The target is a BON domain-containing protein from Nitrospina: MLRWMSCALLTIALLLPVSTYARELRQPWQILIDSVTYLRGLPEVAWVRVEGHHVLIGWTEPPRRFRAINLTAAKYASRALPKEEVHIVSLRANQDEWHPGSDEPSLCTTAAIKGEIIKTNC

The starting design is a 76-residue minibinder: VSEYEYKYAKVRDAETGEIIAVVKVEVRRDEEGYPVLVFEASDEDVRKLRGRDFYLFYGYLKDGFPFEVRFRERLE

Predicted structure:
Amino acid sequence: MLRWMSCALLTIALLLPVSTYARELRQPWQILIDSVTYLRGLPEVAWVRVEGHHVLIGWTEPPRRFRAINLTAAKYASRALPKEEVHIVSLRANQDEWHPGSDEPSLCTTAAIKGEIIKTNC
Amino acid sequence: VSEYEYKYAKVRDAETGEIIAVVKVEVRRDEEGYPVLVFEASDEDVRKLRGRDFYLFYGYLKDGFPFEVRFRERLE
Repeated sequence: MLRWMSCALLTIALLLPVSTYARELRQPWQILIDSVTYLRGLPEVAWVRVEGHHVLIGWTEPPRRFRAINLTAAKYASRALPKEEVHIVSLRANQDEWHPGSDEPSLCTTAAIKGEIIKTNC
Repeated sequence: VSEYEYKYAKVRDAETGEIIAVVKVEVRRDEEGYPVLVFEASDEDVRKLRGRDFYLFYGYLKDGFPFEVRFRERLE
């Protein structure tokens, strides 16, 4: 009797107040990254970041044709994820805090769906 | 060497940019084979995150190139 009560108290004390929060975060990042993996071949691209349906390209020194590269990436990414409107955002590599909805301007942004450009300032 | 690639994610306050936690993450596949990120937070970390909009950053190396995934989340 008393031995089991002692074990039960230790078990309860060890379990409480343990709280672990676990959350699943689902985004199509693998599909989007795969569609723009070729960007790693460009020496001026410092990083590529995905947030939701936005692909962010961080340029060290944007080459002369970076706007055309942005448009091409939008076509490829939007074909790879054809049910969604995809945005390709060109940024300077030091715009680490930029996010969709920032007041800070991007270098340019292109929105596309199913390989068709909807809107761009590139 | 790849066993250390980005099993942890930085958590930043979305308003201030301050790093408020570093949490453990795991990439799993759902029933359809799509990748799902599962992050786990201790009770202490949950208290820091509750009531805030935060960014969770997950690093992703592909052929040695740094890709990154950013999630904007909120805990109730």

The target site includes a strand running from Thr20 to Gln27, a helical face bearing Trp29, Ile33, Asp34, Thr37 and Arg40, and a strand from Trp47 to Glu51. All structures and binding effects here are predicted; none is measured. Mutations are made in the binder, and each mutant is compared with the incumbent, the best design so far.

Problem: Would the Glu76Gln mutant outcompete the starting design for the target?

Solution: Yes, it is predicted to, and it becomes the incumbent. Neither side chain at this terminal loop position contacts the target consistently, and binder Asp63 loses its packing against target Arg40. The mutation removes a negative charge, but the contacts do not explain the gain.

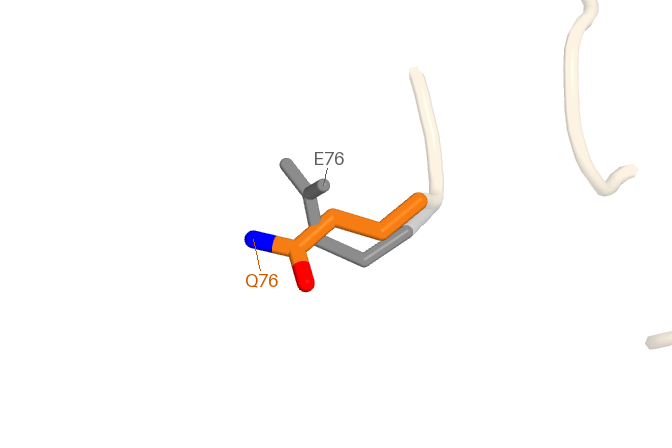
Glu76Gln has no target residue close enough to draw; close-ups show old side chains in gray, new ones in orange and target residues in blue. Throughout, dashed lines are the polar contacts of just the one model drawn; the text counts only contacts that most of the models share.

Problem: Do Tyr34Arg, Phe65Arg and Val69Phe together damage the interface?

Solution: Yes, predicted binding suffers badly, with no reliable placement on the target. The original side chains, in binder strands 3 and 5, rest against target Pro28, Arg40 and Trp29, respectively. Arginine may be repelled by Arg40, or phenylalanine may crowd Trp29; the effects cannot be separated.

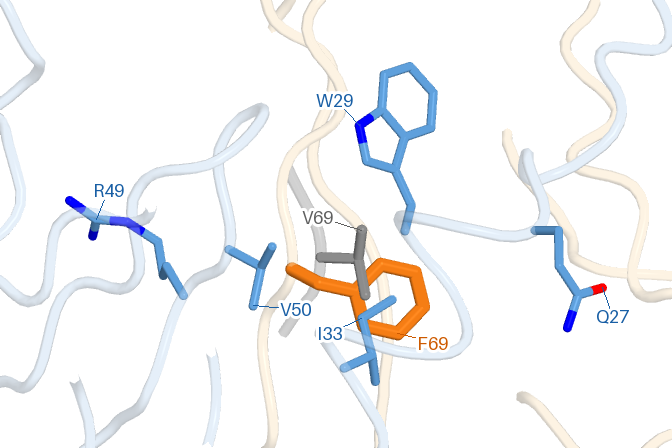
Val69Phe is shown with target Gln27, Trp29, Ile33, Arg49 and Val50.

Problem: Classify the effect of Lys62Asn, Asp63Met and Arg72Tyr on binding as increased, decreased or unchanged.

Solution: Sharply decreased in the prediction, which finds no convincing complex. Binder Lys62, in strand 4, lies against target Ile33 and Thr37 and forms a salt bridge with Asp34. Short, neutral asparagine cannot make that bridge. The other positions only graze the target, making Lys62Asn the leading suspect, though it is not isolated.

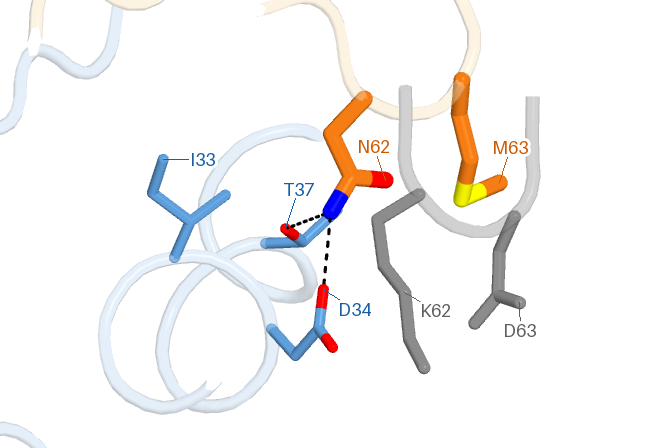
Lys62Asn and Asp63Met appear beside target Ile33, Asp34 and Thr37.

Problem: Would a mutant with Tyr34Trp, Glu68Arg and Leu75Ala outcompete the incumbent?

Solution: No, it is expected to lose heavily, and its binding mode is unresolved. Binder Glu68, in strand 5, pairs its backbone with target Val48 and Val50 and its charge with Arg49. Arginine could turn that attraction into repulsion. Added bulk against target Pro28, or a smaller side chain against Tyr21, may also contribute.

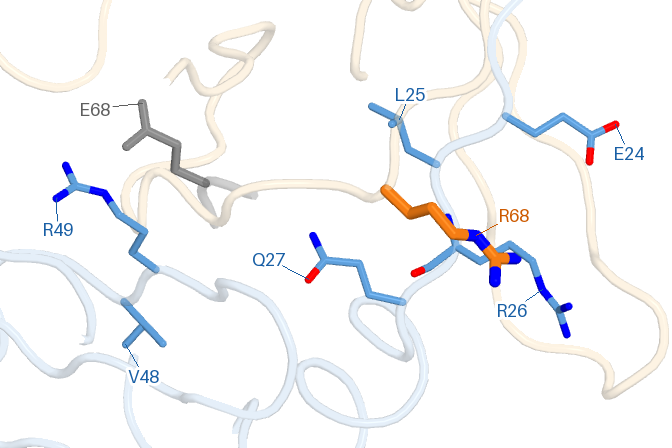
Glu68Arg is shown with target residues including Val48 and Arg49.

Problem: Does Leu37Phe harm the interface?

Solution: Yes, modelled binding deteriorates severely, leaving no dependable arrangement of the chains. Binder Leu37, in strand 3, hydrogen-bonds to target Leu25, backbone to backbone. Phenylalanine is also hydrophobic, but its larger, rigid ring may prevent the strands from meeting.

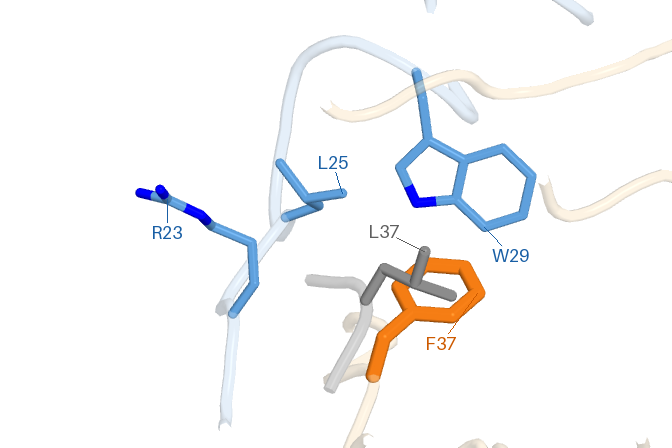
Leu37Phe appears with target Arg23, Leu25 and Trp29.

Problem: How would you classify the effect of Ala41Val on binding?

Solution: Predicted binding decreases. This strand 3 position keeps its backbone hydrogen bond with target Tyr21, while target Trp29 trades contact with binder Val27 for Leu37. Branched valine may fit less comfortably than alanine, but the contacts reveal no clear cause.

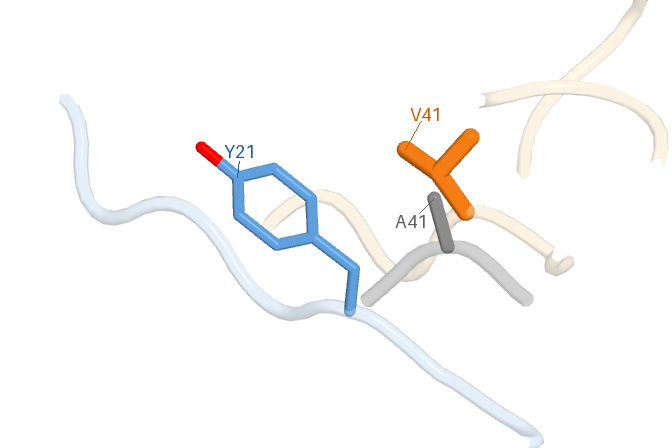
Ala41Val is drawn beside target Tyr21.

Problem: Would the Ala41Gln, Leu56Lys and Arg74Glu mutant beat the incumbent?

Solution: No, it is predicted to fall far behind, without settling credibly on the target. Glutamine enlarges the residue paired with target Tyr21. Binder Leu56 and Arg74 only brush target Leu25 and Arg23, respectively. Extra bulk, charge beside a hydrophobic residue, or the charge reversal could each be responsible.

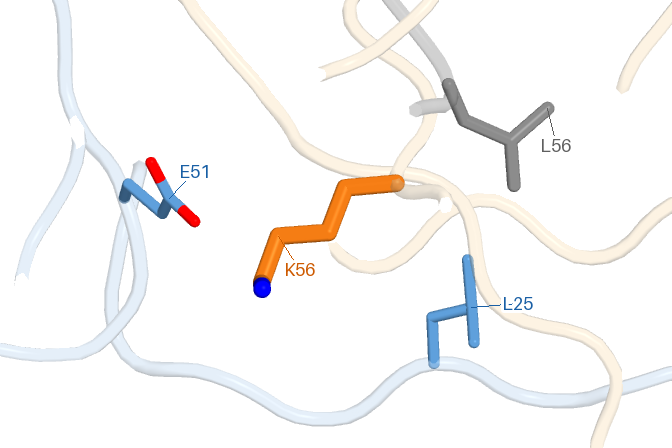
Leu56Lys is shown with target Leu25 and Glu51.

Problem: Do Phe67Gln and Phe71Lys damage the interface?

Solution: Yes, computed binding is much weaker, and the docking becomes uncertain. Both rings project from binder strand 5: Phe67 against target Ile33, Thr37, Arg40 and Val48, and Phe71 against Leu25, Gln27 and Trp29. Polar replacements probably cover these largely nonpolar patches poorly, although their separate costs are unknown.

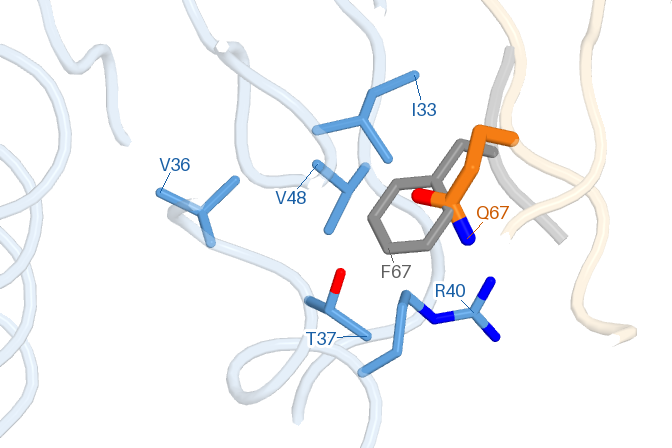
Phe67Gln appears among target Ile33, Val36, Thr37, Arg40 and Val48.

Problem: Classify the effect of Lys62Asp with Arg72Ala on binding.

Solution: Greatly decreased, according to a prediction that cannot place the binder reliably. Aspartate puts a negative charge where lysine attracts target Asp34, while binder Arg72 only skims target Glu51 and His99. This again points toward Lys62, but both mutants that replace it also replace Arg72.

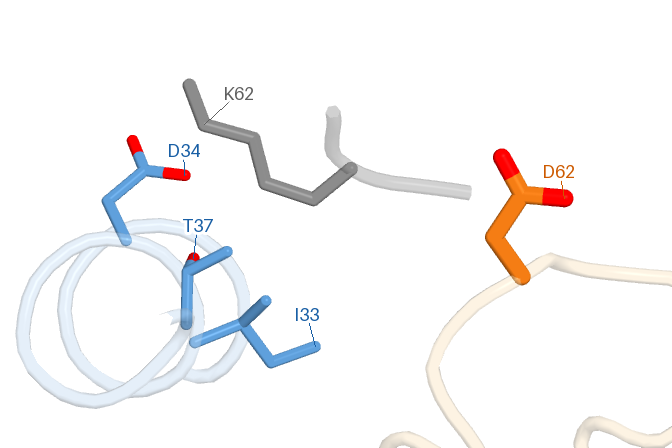
Lys62Asp is drawn with target Ile33, Asp34 and Thr37.

Problem: Would the Val69Lys mutant outcompete the incumbent?

Solution: No, it is expected to lose by a wide margin, with no trustworthy bound structure. Binder Val69 sits against target Trp29. Lysine is longer and charged, so this spot probably wants a compact hydrophobic residue, which also fits the earlier mutant containing Val69Phe.

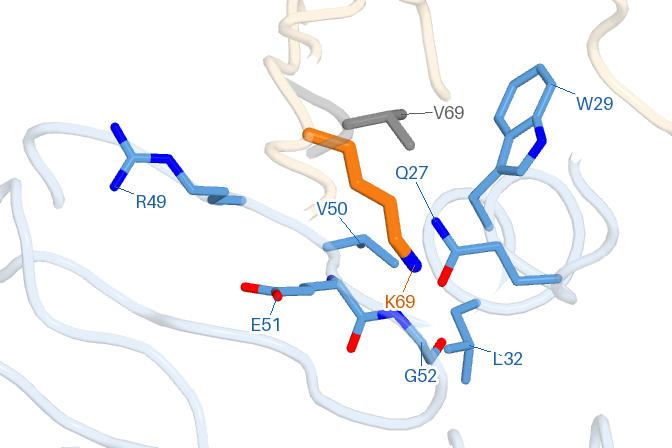
Val69Lys is shown with target residues including Gln27, Trp29 and Val50.

Problem: Is Phe67Arg harmful to the interface?

Solution: Yes, predicted binding drops steeply, and no clear complex emerges. This mutation isolates the binder ring between the target's helix and Val48. Arginine brings positive charge to nonpolar target Ile33 and Val48 and close to Arg40, probably spoiling both packing and electrostatics.

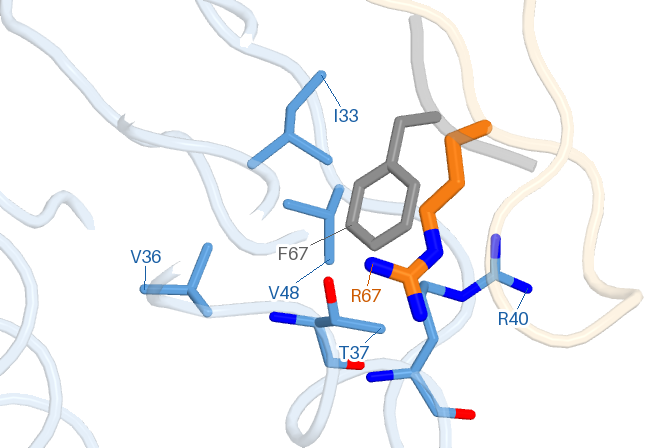
Phe67Arg appears among target Ile33, Val36, Thr37, Arg40 and Val48.

Problem: Do Pro35Ser and Phe65His leave binding increased, decreased or unchanged?

Solution: Greatly increased in the prediction, and this mutant becomes the incumbent. Serine, in binder strand 3, retains proline's contact with target Trp29 and Gln30, and adds hydrogen bonding to Gln30 and backbone pairing with Gln27. Unlike proline, it has a backbone NH and a hydroxyl, plausibly letting the strand pairing extend. Histidine, like phenylalanine, rests against target Arg40. Elsewhere, binder Tyr34 and Asp43 gain hydrogen bonds to target Glu84 and Thr20, respectively. The contacts point to serine, but the credit belongs to the pair.

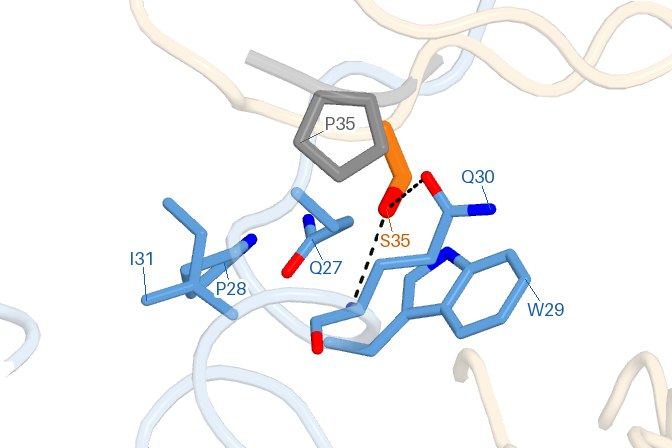
Pro35Ser is shown with target Gln27, Pro28, Trp29, Gln30 and Ile31.

Problem: Would a mutant carrying Leu56Val and Phe67Met outcompete the incumbent?

Solution: No, it is predicted to bind far less well. Methionine still reaches target Ile33, Arg40 and Val48 but misses Thr37. Valine gives up leucine's faint contact with target Leu25, and binder Leu37 and Glu73 lose theirs too. New contacts elsewhere do not compensate. Hydrophobicity alone may be insufficient at position 67, though Leu56Val could share the blame.

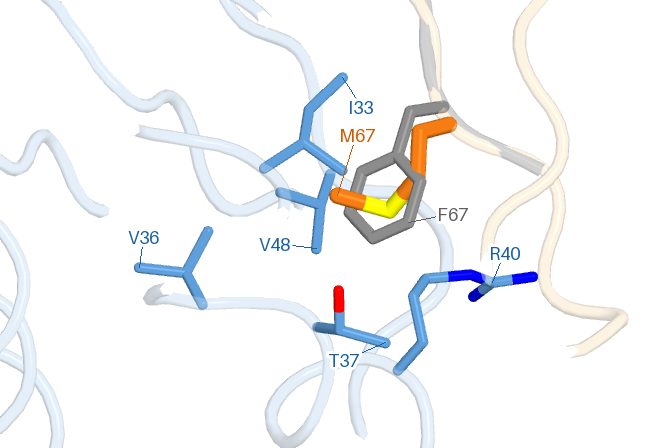
Phe67Met appears among target Ile33, Val36, Thr37, Arg40 and Val48.

Problem: Do Tyr60Trp and Glu68Arg damage the interface?

Solution: Yes, expected binding suffers greatly, and the binder's position is left in doubt. Binder Tyr60, in strand 4, lies against target Trp29, Gln30 and Ile33, where tryptophan may be too large. Glu68Arg again sets a positive charge against target Arg49. Either could account for the loss.

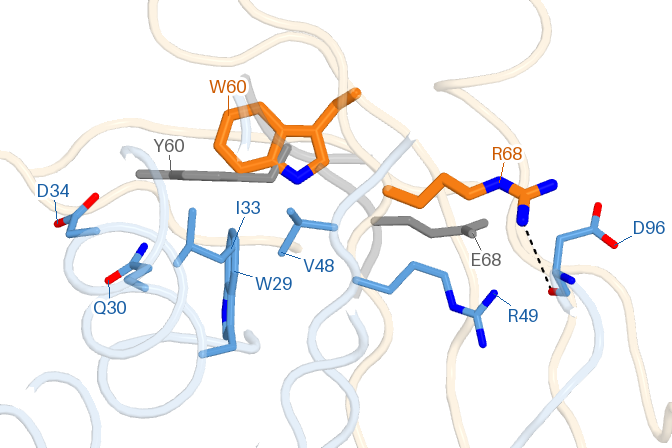
Glu68Arg and Tyr60Trp are shown with target residues including Trp29, Gln30, Ile33 and Arg49.

Problem: Classify the combined effect of Glu40Lys, Phe57Glu and Gly59Lys on binding.

Solution: Predicted binding increases, making this the incumbent. Binder Glu40 rests against target Ala22, whereas lysine only brushes Ser19, Tyr21 and Ala22. Positions 57 and 59, in strand 4, have no persistent target contact before or after. Binder Tyr34 gains contact with target Ile31, but binder Leu37 and Tyr55 lose interactions. The contacts do not explain the gain, which may come from the binder's own fold or charge.

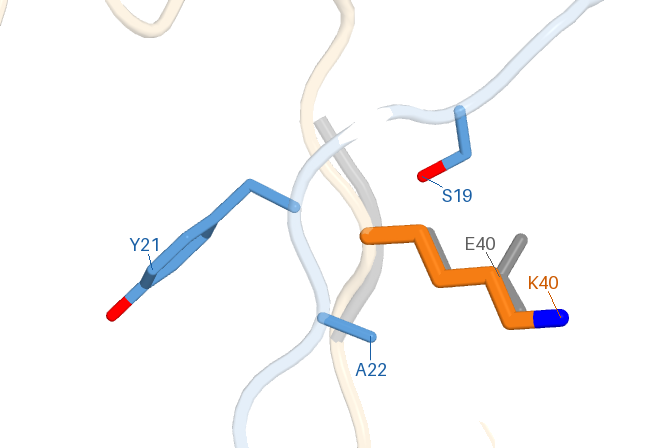
Glu40Lys is drawn with target Ser19, Tyr21 and Ala22.

Problem: Would the Arg74Asp mutant outcompete the incumbent?

Solution: No, it is predicted to lose badly, with no well-defined complex. Binder Arg74, in the terminal loop, hydrogen-bonds through its backbone to target Arg23. Aspartate could make that bond too, so repulsion from nearby target Glu24 is a possible explanation, consistent with the earlier mutant containing Arg74Glu.

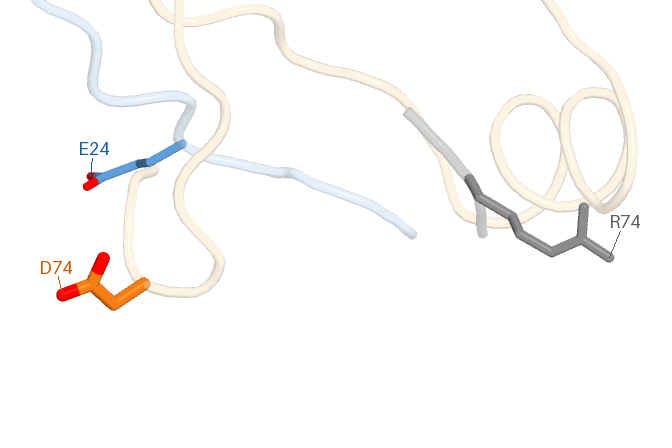
Arg74Asp is shown beside target Glu24.

Problem: Does Tyr55Asp damage the interface?

Solution: No, predicted binding holds about level, and the incumbent stays. Binder Tyr55, in strand 4, only grazes target His99, and aspartate makes no lasting contact. Binder Arg72 now engages His99, perhaps offsetting a small loss.

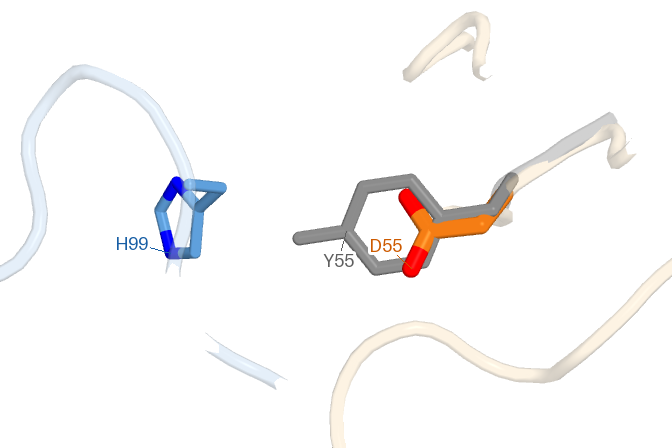
Tyr55Asp is drawn beside target His99.

Problem: How would you classify the effect of Arg28His on binding?

Solution: Essentially unchanged in the prediction, so the incumbent is retained. Binder Arg28, in strand 2, forms a salt bridge with target Glu24, while the shorter, mostly neutral histidine has no regular target contact. That bridge apparently contributes little.

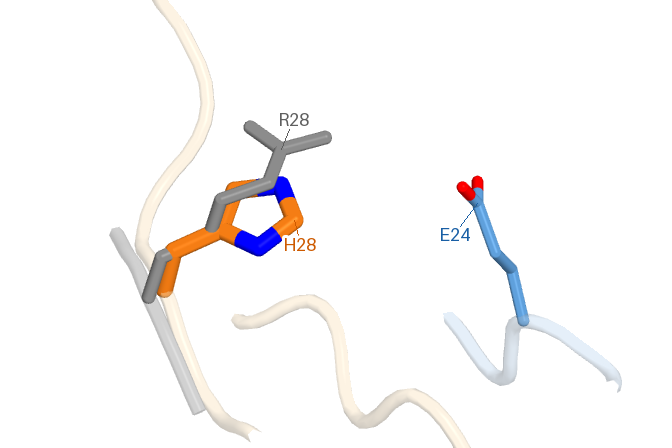
Arg28His is drawn beside target Glu24.

The overall best design carries Pro35Ser, Glu40Lys, Phe57Glu, Gly59Lys, Phe65His and Glu76Gln. It is predicted to bind far better than the starting design, with a confidently modelled interface.

Its sequence is: VSEYEYKYAKVRDAETGEIIAVVKVEVRRDEEGYSVLVFKASDEDVRKLRGRDFYLEYKYLKDGHPFEVRFRERLQ

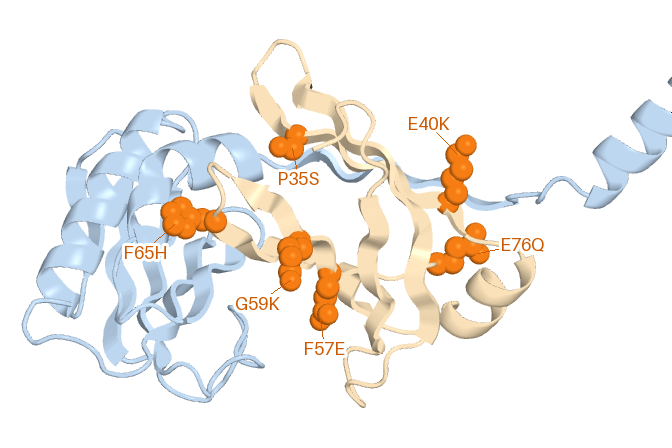
The final complex shows the target in pale blue, the binder in pale orange and side chains that differ from the start as orange spheres.

The predictions favor a binder that pairs with both target strands: positions 35, 37, 39 and 41 along target Gln27 to Tyr21, and positions 68 and 70 against Val48 and Val50. They favor leucine at 37, small alanine at 41, and hydrogen-bonding serine at 35, tested only together with histidine at 65. The nonpolar surface suits binder Phe67 against target Ile33 and Val48 and compact Val69 against Trp29, probably supported by aromatic Tyr60 and Phe71.

They also favor keeping binder Lys62 opposite target Asp34 and binder Glu68 opposite target Arg49, although that evidence comes from combined mutations. The clearest things to avoid are extra bulk at binder positions 37 and 41, positive charge at 67 and 69, and negative charge at 74. Positions 28 and 55 appear more forgiving.